# Editing a minibinder against a MerR-type helix-turn-helix protein

The target was an HTH merR-type domain-containing protein from Desulfobacterales, possibly a single domain of it: MNIQDYSIGDTAKFSGASMKQIRNWEAKGYIPTADRVVSGDRSYRRFNLKQLELITSIKNLLDEGYTLPAAAEKAASEMR

The starting design was a 68-residue minibinder: MEEIYEAARRGNYRKTKSAVFFYLVRTGDVGIIERVKRRMSPEDRRKFEALLEELRDMLEAVIRRHAQ

Computed backbone of the complex, before any changes:
Amino acid sequence: MNIQDYSIGDTAKFSGASMKQIRNWEAKGYIPTADRVVSGDRSYRRFNLKQLELITSIKNLLDEGYTLPAAAEKAASEMR
Amino acid sequence: MEEIYEAARRGNYRKTKSAVFFYLVRTGDVGIIERVKRRMSPEDRRKFEALLEELRDMLEAVIRRHAQ
């Protein structure tokens, strides 16, 4: 098992963001589209370490009072 | 490294938890856990430990990978 292959549940638990927030951020383009892994009839999101770090940074900045667009831009810039 | 210890000293146990995790993924140096705990108050240490327990499976997987 790839230890850098995190489920949306693990990503939410680690970052403090809800699964709904993570899906919303992906849909709005604030985070990269997650890879999908097919298991049975379902497709599951898979997050790597950089995505985990980005999502965590966005959540921390939101908690500090940044708007989502500002938090996303700032988090991405700090990781480059 | 100093940023991790500074977060621990300031009582920012959530930031410390995240920094420790990413450090462990890069290095496998489990000694970081005790080093950050030494810089925390007893109360912050307990909260930090509770966060690590929540992440037990993720932490064990990282540690296991480095032990191979």

The site included the target's helical residues Asp10, Lys13, Phe14, Leu49, Leu52 and Glu53, along with Ile3 and Tyr6 in loops. The binder met it with helices 2 and 4. Every structure described here, and every gain or loss in binding, is a computational estimate rather than a measurement.

Each mutant was made from the current lead, the best design up to that point, and compared with it. Edits were carried forward only when a mutant took the lead.

## Threonine in place of Ser18

The binder's Ser18, on helix 2, packed against target Phe14. With threonine there, predicted binding was sharply reduced. Thr18 only grazed target Phe14 and Thr56, and binder Phe22 lost contact with Phe14, although binder Arg14 reached target Asn60. Threonine branches at the beta carbon, next to the backbone, which may have disturbed a close fit.

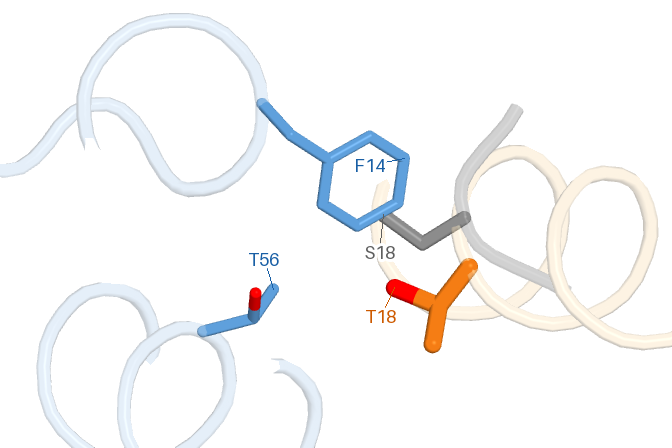
Threonine in place of Ser18 beside target Phe14 and Thr56, with the old side chain gray, the new one orange and target residues blue. In every panel, a dashed line is a polar contact in that particular model; only those that persist from model to model count as bonds in the text.

## Phenylalanine in place of Tyr5

Binder Tyr5, on helix 1, had no consistent contact with the target. The phenylalanine mutant scored far below the current lead and could not be placed confidently on the target. Interface contacts did not explain why losing a hydroxyl mattered so much.

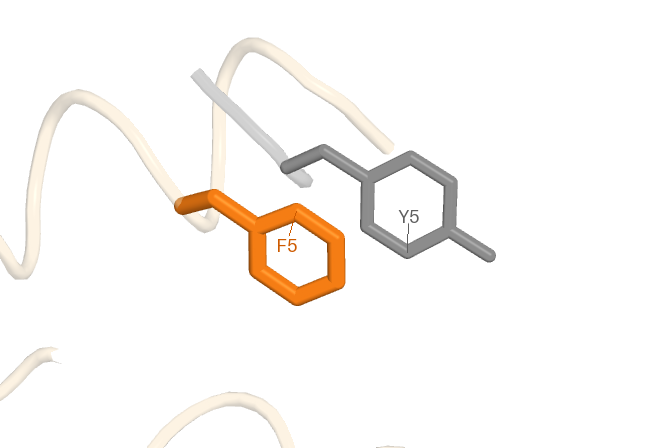
Phenylalanine in place of Tyr5, with no target residue near enough to draw.

## Tryptophan in place of Phe22

Phe22 on binder helix 2 lay against target Phe14, Leu49, Leu52 and Glu53. The tryptophan mutant was expected to be a much weaker binder, and no reliable bound arrangement emerged. This largely nonpolar patch probably matched phenylalanine's shape too closely to accept a double ring.

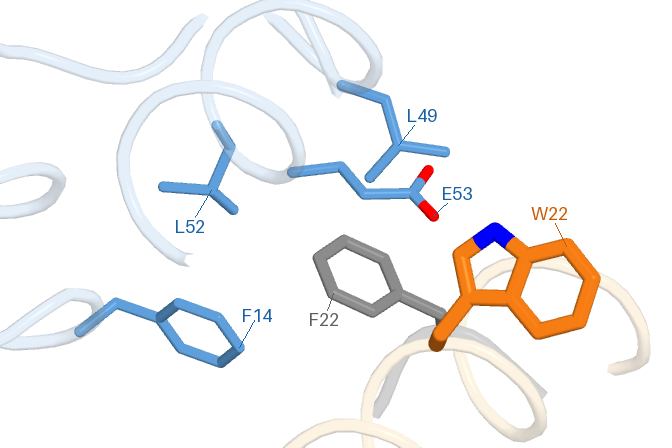
Tryptophan in place of Phe22, laid onto the earlier pose, with target Phe14, Leu49, Leu52 and Glu53.

## Valine, glutamine and lysine in place of Lys17, Ser18 and Leu55

In the binder, Lys17 hydrogen-bonded to the backbone of target Phe14, Ser18 packed on that residue, and Leu55 on helix 4 touched target Lys13 and Phe14. Together, the edits reduced predicted binding.

Gln18 hydrogen-bonded to the target's Phe14 backbone and Asn60, and packed against Phe14 and Thr56. Val17 had no lasting contact, and Lys55 kept only Phe14. Target Leu49 exchanged binder Phe22 for Phe21. The new hydrogen bonds may not have repaid the losses, but no single edit could be blamed.

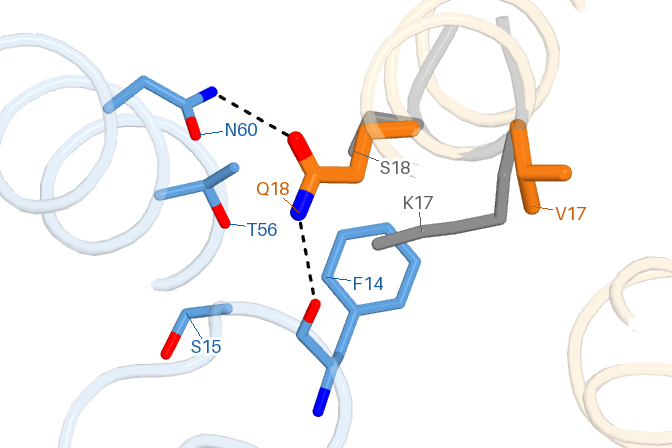
Glutamine in place of Ser18 and valine in place of Lys17, with target Phe14, Ser15, Thr56 and Asn60.

## Phenylalanine in place of Arg65

Arg65, near the end of binder helix 4, rested on target Ile3. Phenylalanine there scored well below the current lead.

The ring kept the Ile3 contact, while binder Arg14 and Ala61 picked up target Asn60 and Met1, respectively. However, binder Ser18 and Met58 both lost target Phe14. In this sequence background, accommodating the ring seemed to cost central packing.

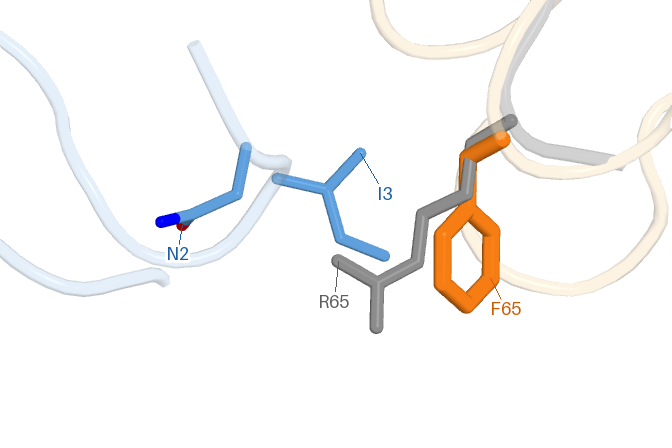
Phenylalanine in place of Arg65, with target Asn2 and Ile3.

## Valine in place of Ser18

This edit put valine where binder Ser18 met target Phe14. Predicted binding fell steeply. Val18 still touched Phe14, but binder Phe22 lost target Leu52. Both beta-branched replacements had now cost Phe22 a contact, suggesting that shape mattered more here than polarity.

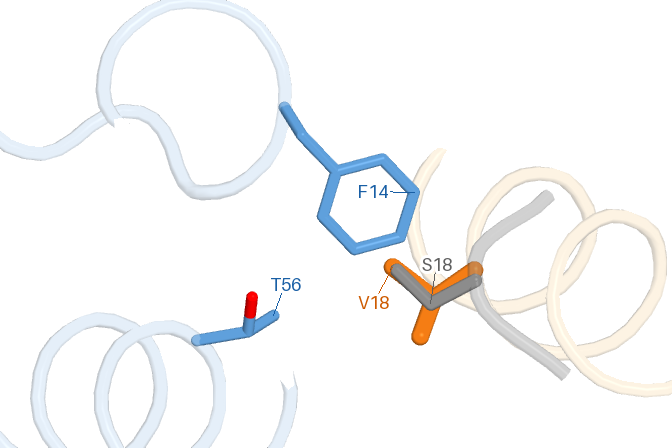
Valine in place of Ser18, with target Phe14 and Thr56.

## Arginine in place of Lys17

Binder Lys17 donated a hydrogen bond to the backbone of target Phe14. With arginine, the design was expected to be a weaker binder. Arg17 bonded to the backbones of both target Lys13 and Phe14, yet binder Phe22 lost target Leu52. The extra bond may have come at the expense of nonpolar packing.

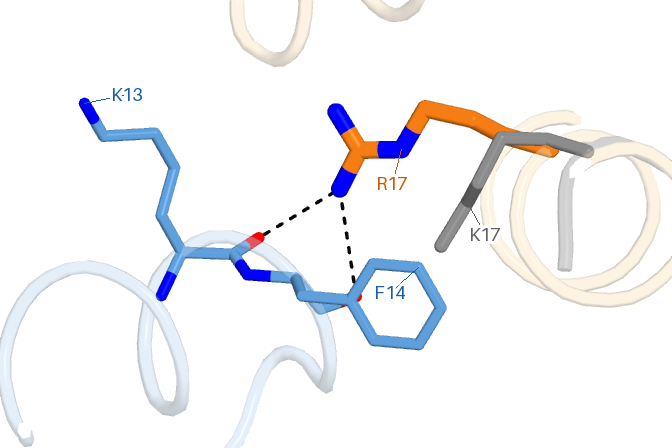
Arginine in place of Lys17, with target Lys13 and Phe14.

## Lysine in place of Phe22

Lysine replaced the binder ring that touched target Phe14, Leu49, Leu52 and Glu53. Predicted binding was greatly reduced. The binder adopted a different pose, with Lys22 against target Asn60 and forming a salt bridge to Glu64. Burying a charge is costly, which probably made the original patch unsuitable.

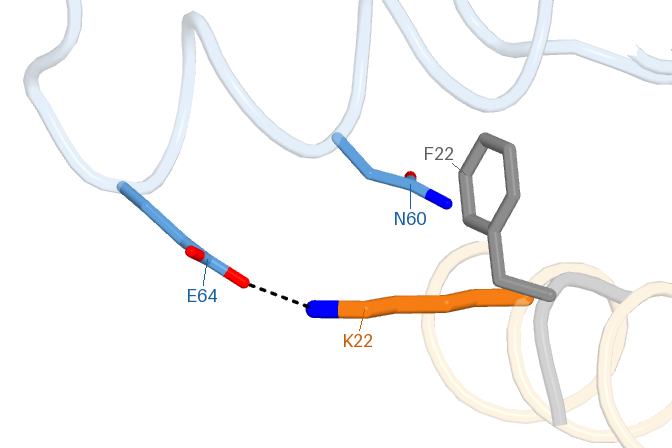
Lysine in place of Phe22, with the old binder laid onto the new pose, beside target Asn60 and Glu64.

## Proline, isoleucine and glutamate in place of Lys17, Ala61 and Arg65

Binder Lys17 bonded to the target's Phe14 backbone, while Ala61 and Arg65 on helix 4 touched target Ile3. The mutant scored far below the current lead, with no dependable pose. Proline cannot donate that hydrogen bond and tends to disrupt helices, but either other edit could also have contributed.

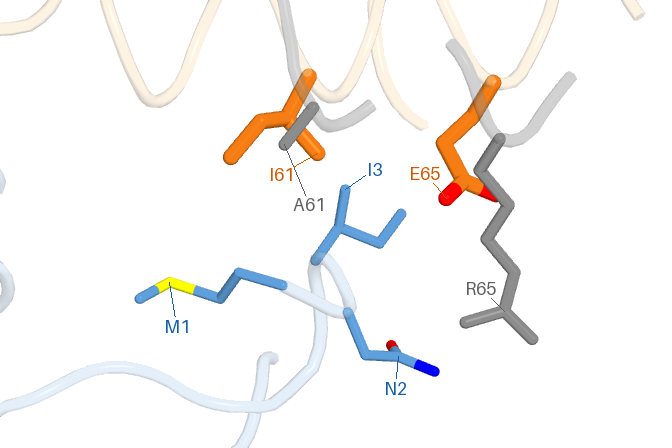
Glutamate in place of Arg65 and isoleucine in place of Ala61, with target Met1, Asn2 and Ile3.

## Glutamine in place of Met58

Met58 on binder helix 4 packed against target Tyr6, Asp10 and Phe14. Glutamine caused a large drop in predicted binding and left the binder's placement uncertain. Though similar in length, its polar amide was probably a poor substitute for a thioether beside two aromatic rings.

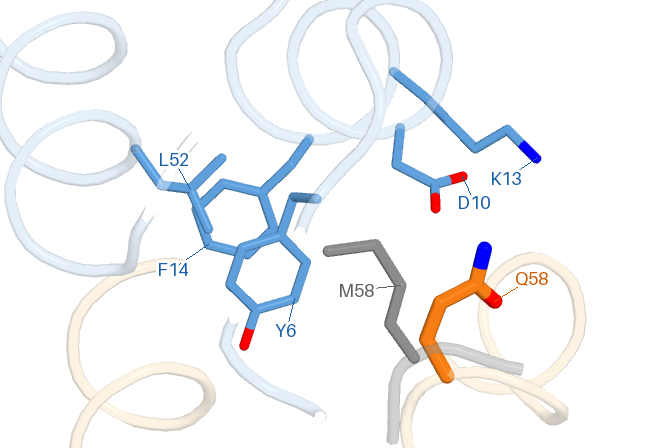
Glutamine in place of Met58, laid onto the earlier pose, with target Tyr6, Asp10, Lys13, Phe14 and Leu52.

## Alanine, asparagine and asparagine in place of Val36, Asp44 and Leu55

Binder Val36 on helix 3 and Asp44 on helix 4 had no persistent target contacts, whereas Leu55 touched target Lys13 and Phe14. Predicted binding was improved, and this mutant became the current lead with all three edits.

Ala36 and Asn44 likewise made no regular contact, and Asn55 touched only Phe14. These contacts did not account for the gain, nor could any one edit be credited.

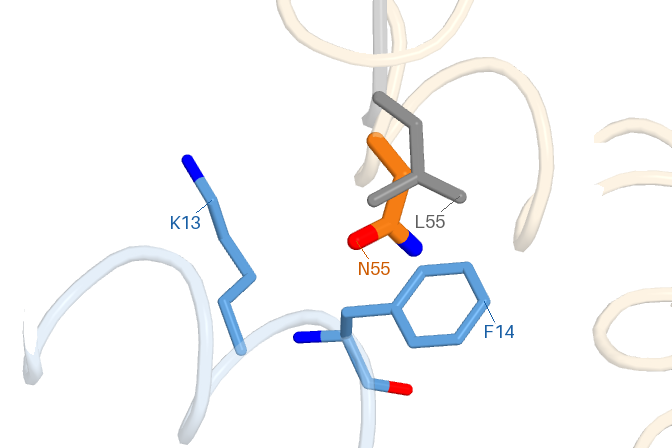
Asparagine in place of Leu55, with target Lys13 and Phe14.

## Leucine in place of Met58

In the new lead, binder Met58 touched target Tyr6 and Phe14. The leucine mutant was expected to be a far weaker binder.

Leu58 kept both partners and added target Ile3, and binder Ser18 hydrogen-bonded to target Asn60. But binder Phe22 and Val25 both lost target Leu49. Branched leucine may have fitted less easily than flexible methionine, shifting the packing across the interface.

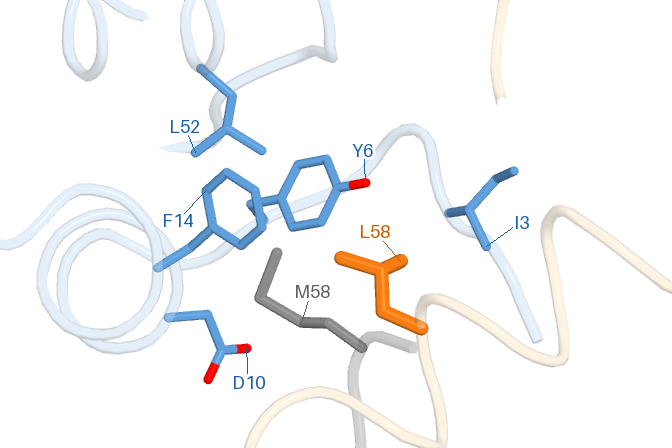
Leucine in place of Met58, with target Ile3, Tyr6, Asp10, Phe14 and Leu52.

## Isoleucine, histidine and arginine in place of Lys17, Phe21 and Phe22

All three helix 2 residues touched target Phe14, with Lys17 also bonding to its backbone. Phe21 additionally reached target Leu52, and Phe22 reached Leu49, Leu52 and Glu53. Predicted binding dropped heavily, and no convincing complex was modelled. Losing a hydrogen bond while making two nonpolar contacts polar was a plausible combined cause.

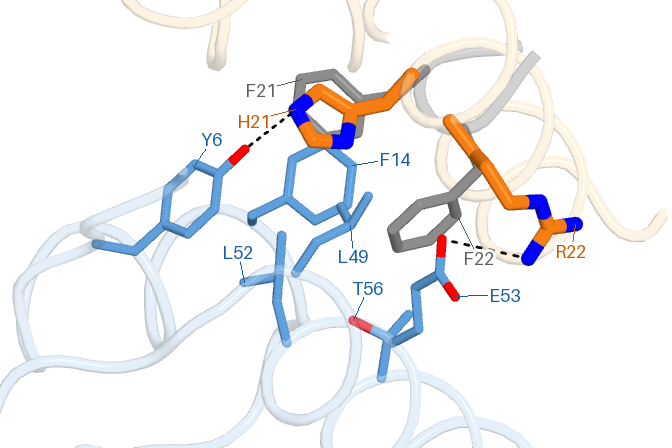
Histidine in place of Phe21 and arginine in place of Phe22, with target Tyr6, Phe14, Leu49, Leu52, Glu53 and Thr56.

## Tyrosine in place of Arg14

Arg14 on binder helix 2 only brushed target Phe14, Ser15, Gly16 and Asp63. Tyrosine there scored far below the current lead and yielded no trustworthy pose. Arginine's charge may have helped near Asp63, though such light contacts hardly explained so large a loss.

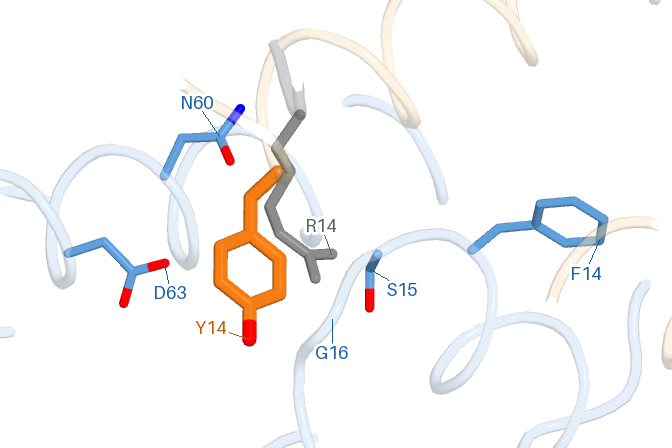
Tyrosine in place of Arg14, with target Phe14, Ser15, Gly16, Asn60 and Asp63.

## Leucine, isoleucine and tyrosine in place of Phe21, Phe22 and Met58

These binder residues surrounded target Phe14. Both phenylalanines also touched target Leu52, Phe22 reached Leu49 and Glu53, and Met58 met Tyr6. The mutant was expected to be a much weaker binder, and its position on the target was unresolved. Taken together, the edits suggested that broadly hydrophobic side chains were insufficient without matching shapes.

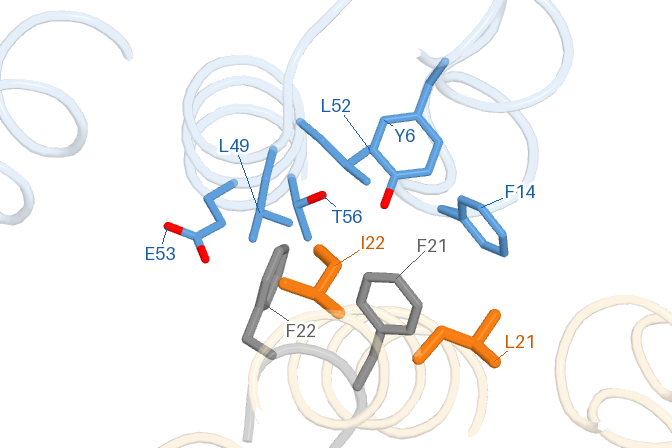
Isoleucine in place of Phe22 and leucine in place of Phe21, with target Tyr6, Phe14, Leu49, Leu52, Glu53 and Thr56.

## Lysine in place of Met58

Here lysine took over binder Met58's place against target Tyr6 and Phe14. Predicted binding was severely reduced, with no well-defined pose. As with glutamine, a polar tip probably suited this spot poorly, and nearby target Lys13 may have added repulsion.

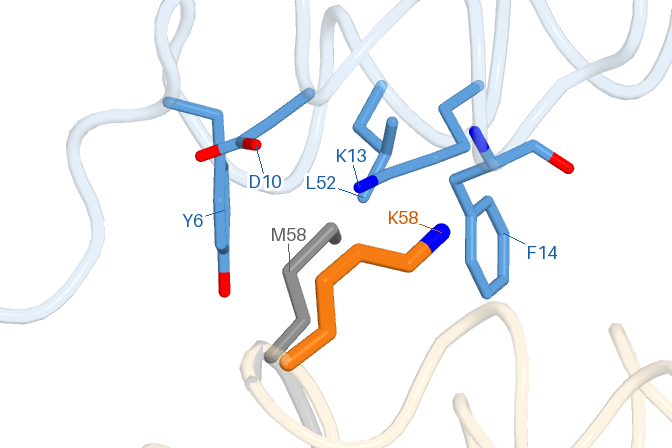
Lysine in place of Met58, laid onto the earlier pose, with target Tyr6, Asp10, Lys13, Phe14 and Leu52.

## Phenylalanine in place of Leu59

Leu59 on binder helix 4 made no sustained target contact. The phenylalanine mutant scored above the current lead and replaced it. Phe59 just skimmed target Phe14, too little to explain the gain clearly. The larger side chain may have supported neighboring interface residues.

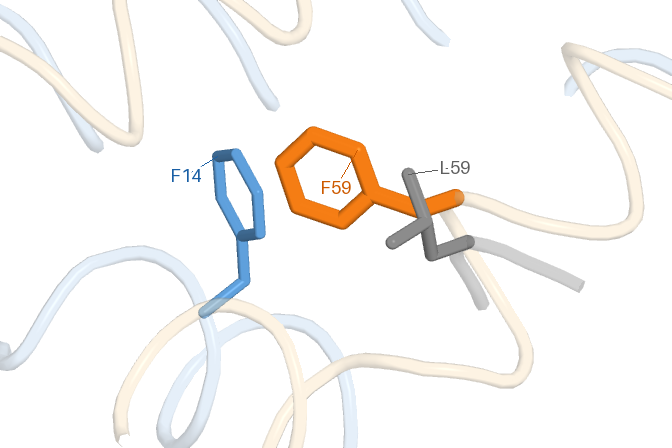
Phenylalanine in place of Leu59, with target Phe14.

## Leucine in place of Met58, beside Phe59

Binder Met58 still packed on target Tyr6 and Phe14. Leucine reduced predicted binding, though less drastically than before. Leu58 retained both partners, so the contacts offered no explanation, but a preference for methionine's flexible, unbranched chain fitted both leucine results.

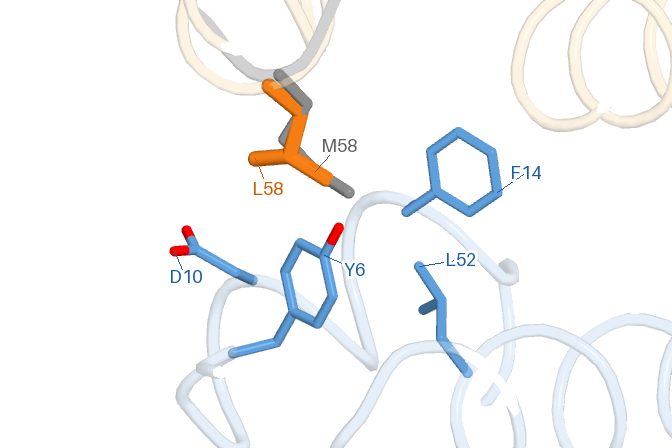
Leucine in place of Met58, with target Tyr6, Asp10, Phe14 and Leu52.

## Phenylalanine in place of Arg65, with Asn55 and Phe59 present

Binder Arg65 now rested on target Met1. With phenylalanine there, the design was expected to be a stronger binder, and it took the lead.

Phe65 packed against target Ile3, and binder Glu54 gained a backbone hydrogen bond with target Lys13. This time, the contacts with target Phe14 survived. The intervening edits may have let the ring reach Ile3 without disturbing the center, which would explain the opposite result in the starting design.

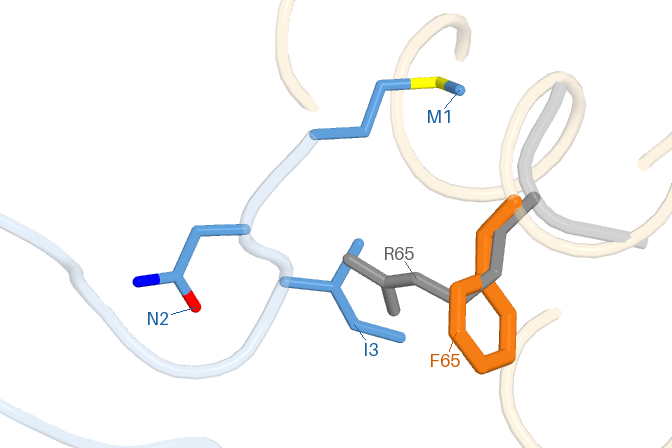
Phenylalanine in place of Arg65, with target Met1, Asn2 and Ile3.

## The final design

The best design overall carried Ala36, Asn44, Asn55, Phe59 and Phe65: MEEIYEAARRGNYRKTKSAVFFYLVRTGDVGIIERAKRRMSPENRRKFEALLEENRDMFEAVIRFHAQ

Its predicted binding was greatly improved over the start, and its interface was modelled with confidence. Binder Lys17, Ser18, Phe21, Phe22, Asn55 and Met58 enclosed target Phe14. Toward the edges, binder Val25 met target Leu49, Val62 and Phe65 met Ile3, and Lys15 formed a salt bridge with target Glu64.

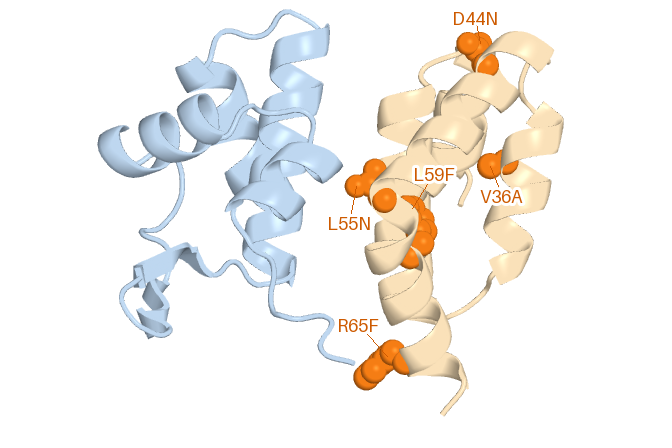
The final complex, with the target pale blue, the binder pale orange and side chains that differ from the start as orange spheres.

## What this target wants from a binder

The predictions favored close, mostly nonpolar packing around target Phe14, extending to Tyr6, Leu49 and Leu52. On the binder, that meant phenylalanine at 22, flexible methionine at 58, small serine at 18, and lysine at 17 to bond with the target backbone. Phe21 belonged to this cluster too, although it was never edited alone. Tyr5 and Arg14 were worth keeping despite little direct contact.

Phenylalanine was favored at 59, and at 65 against target Ile3 only once the other retained edits were present. Ala36, Asn44 and Asn55 were supported only as a group.

The predictions argued against beta-branching at binder position 18, a larger ring or positive charge at 22, and polar or branched side chains at 58. Extra contacts at the rim did not compensate when the central packing loosened.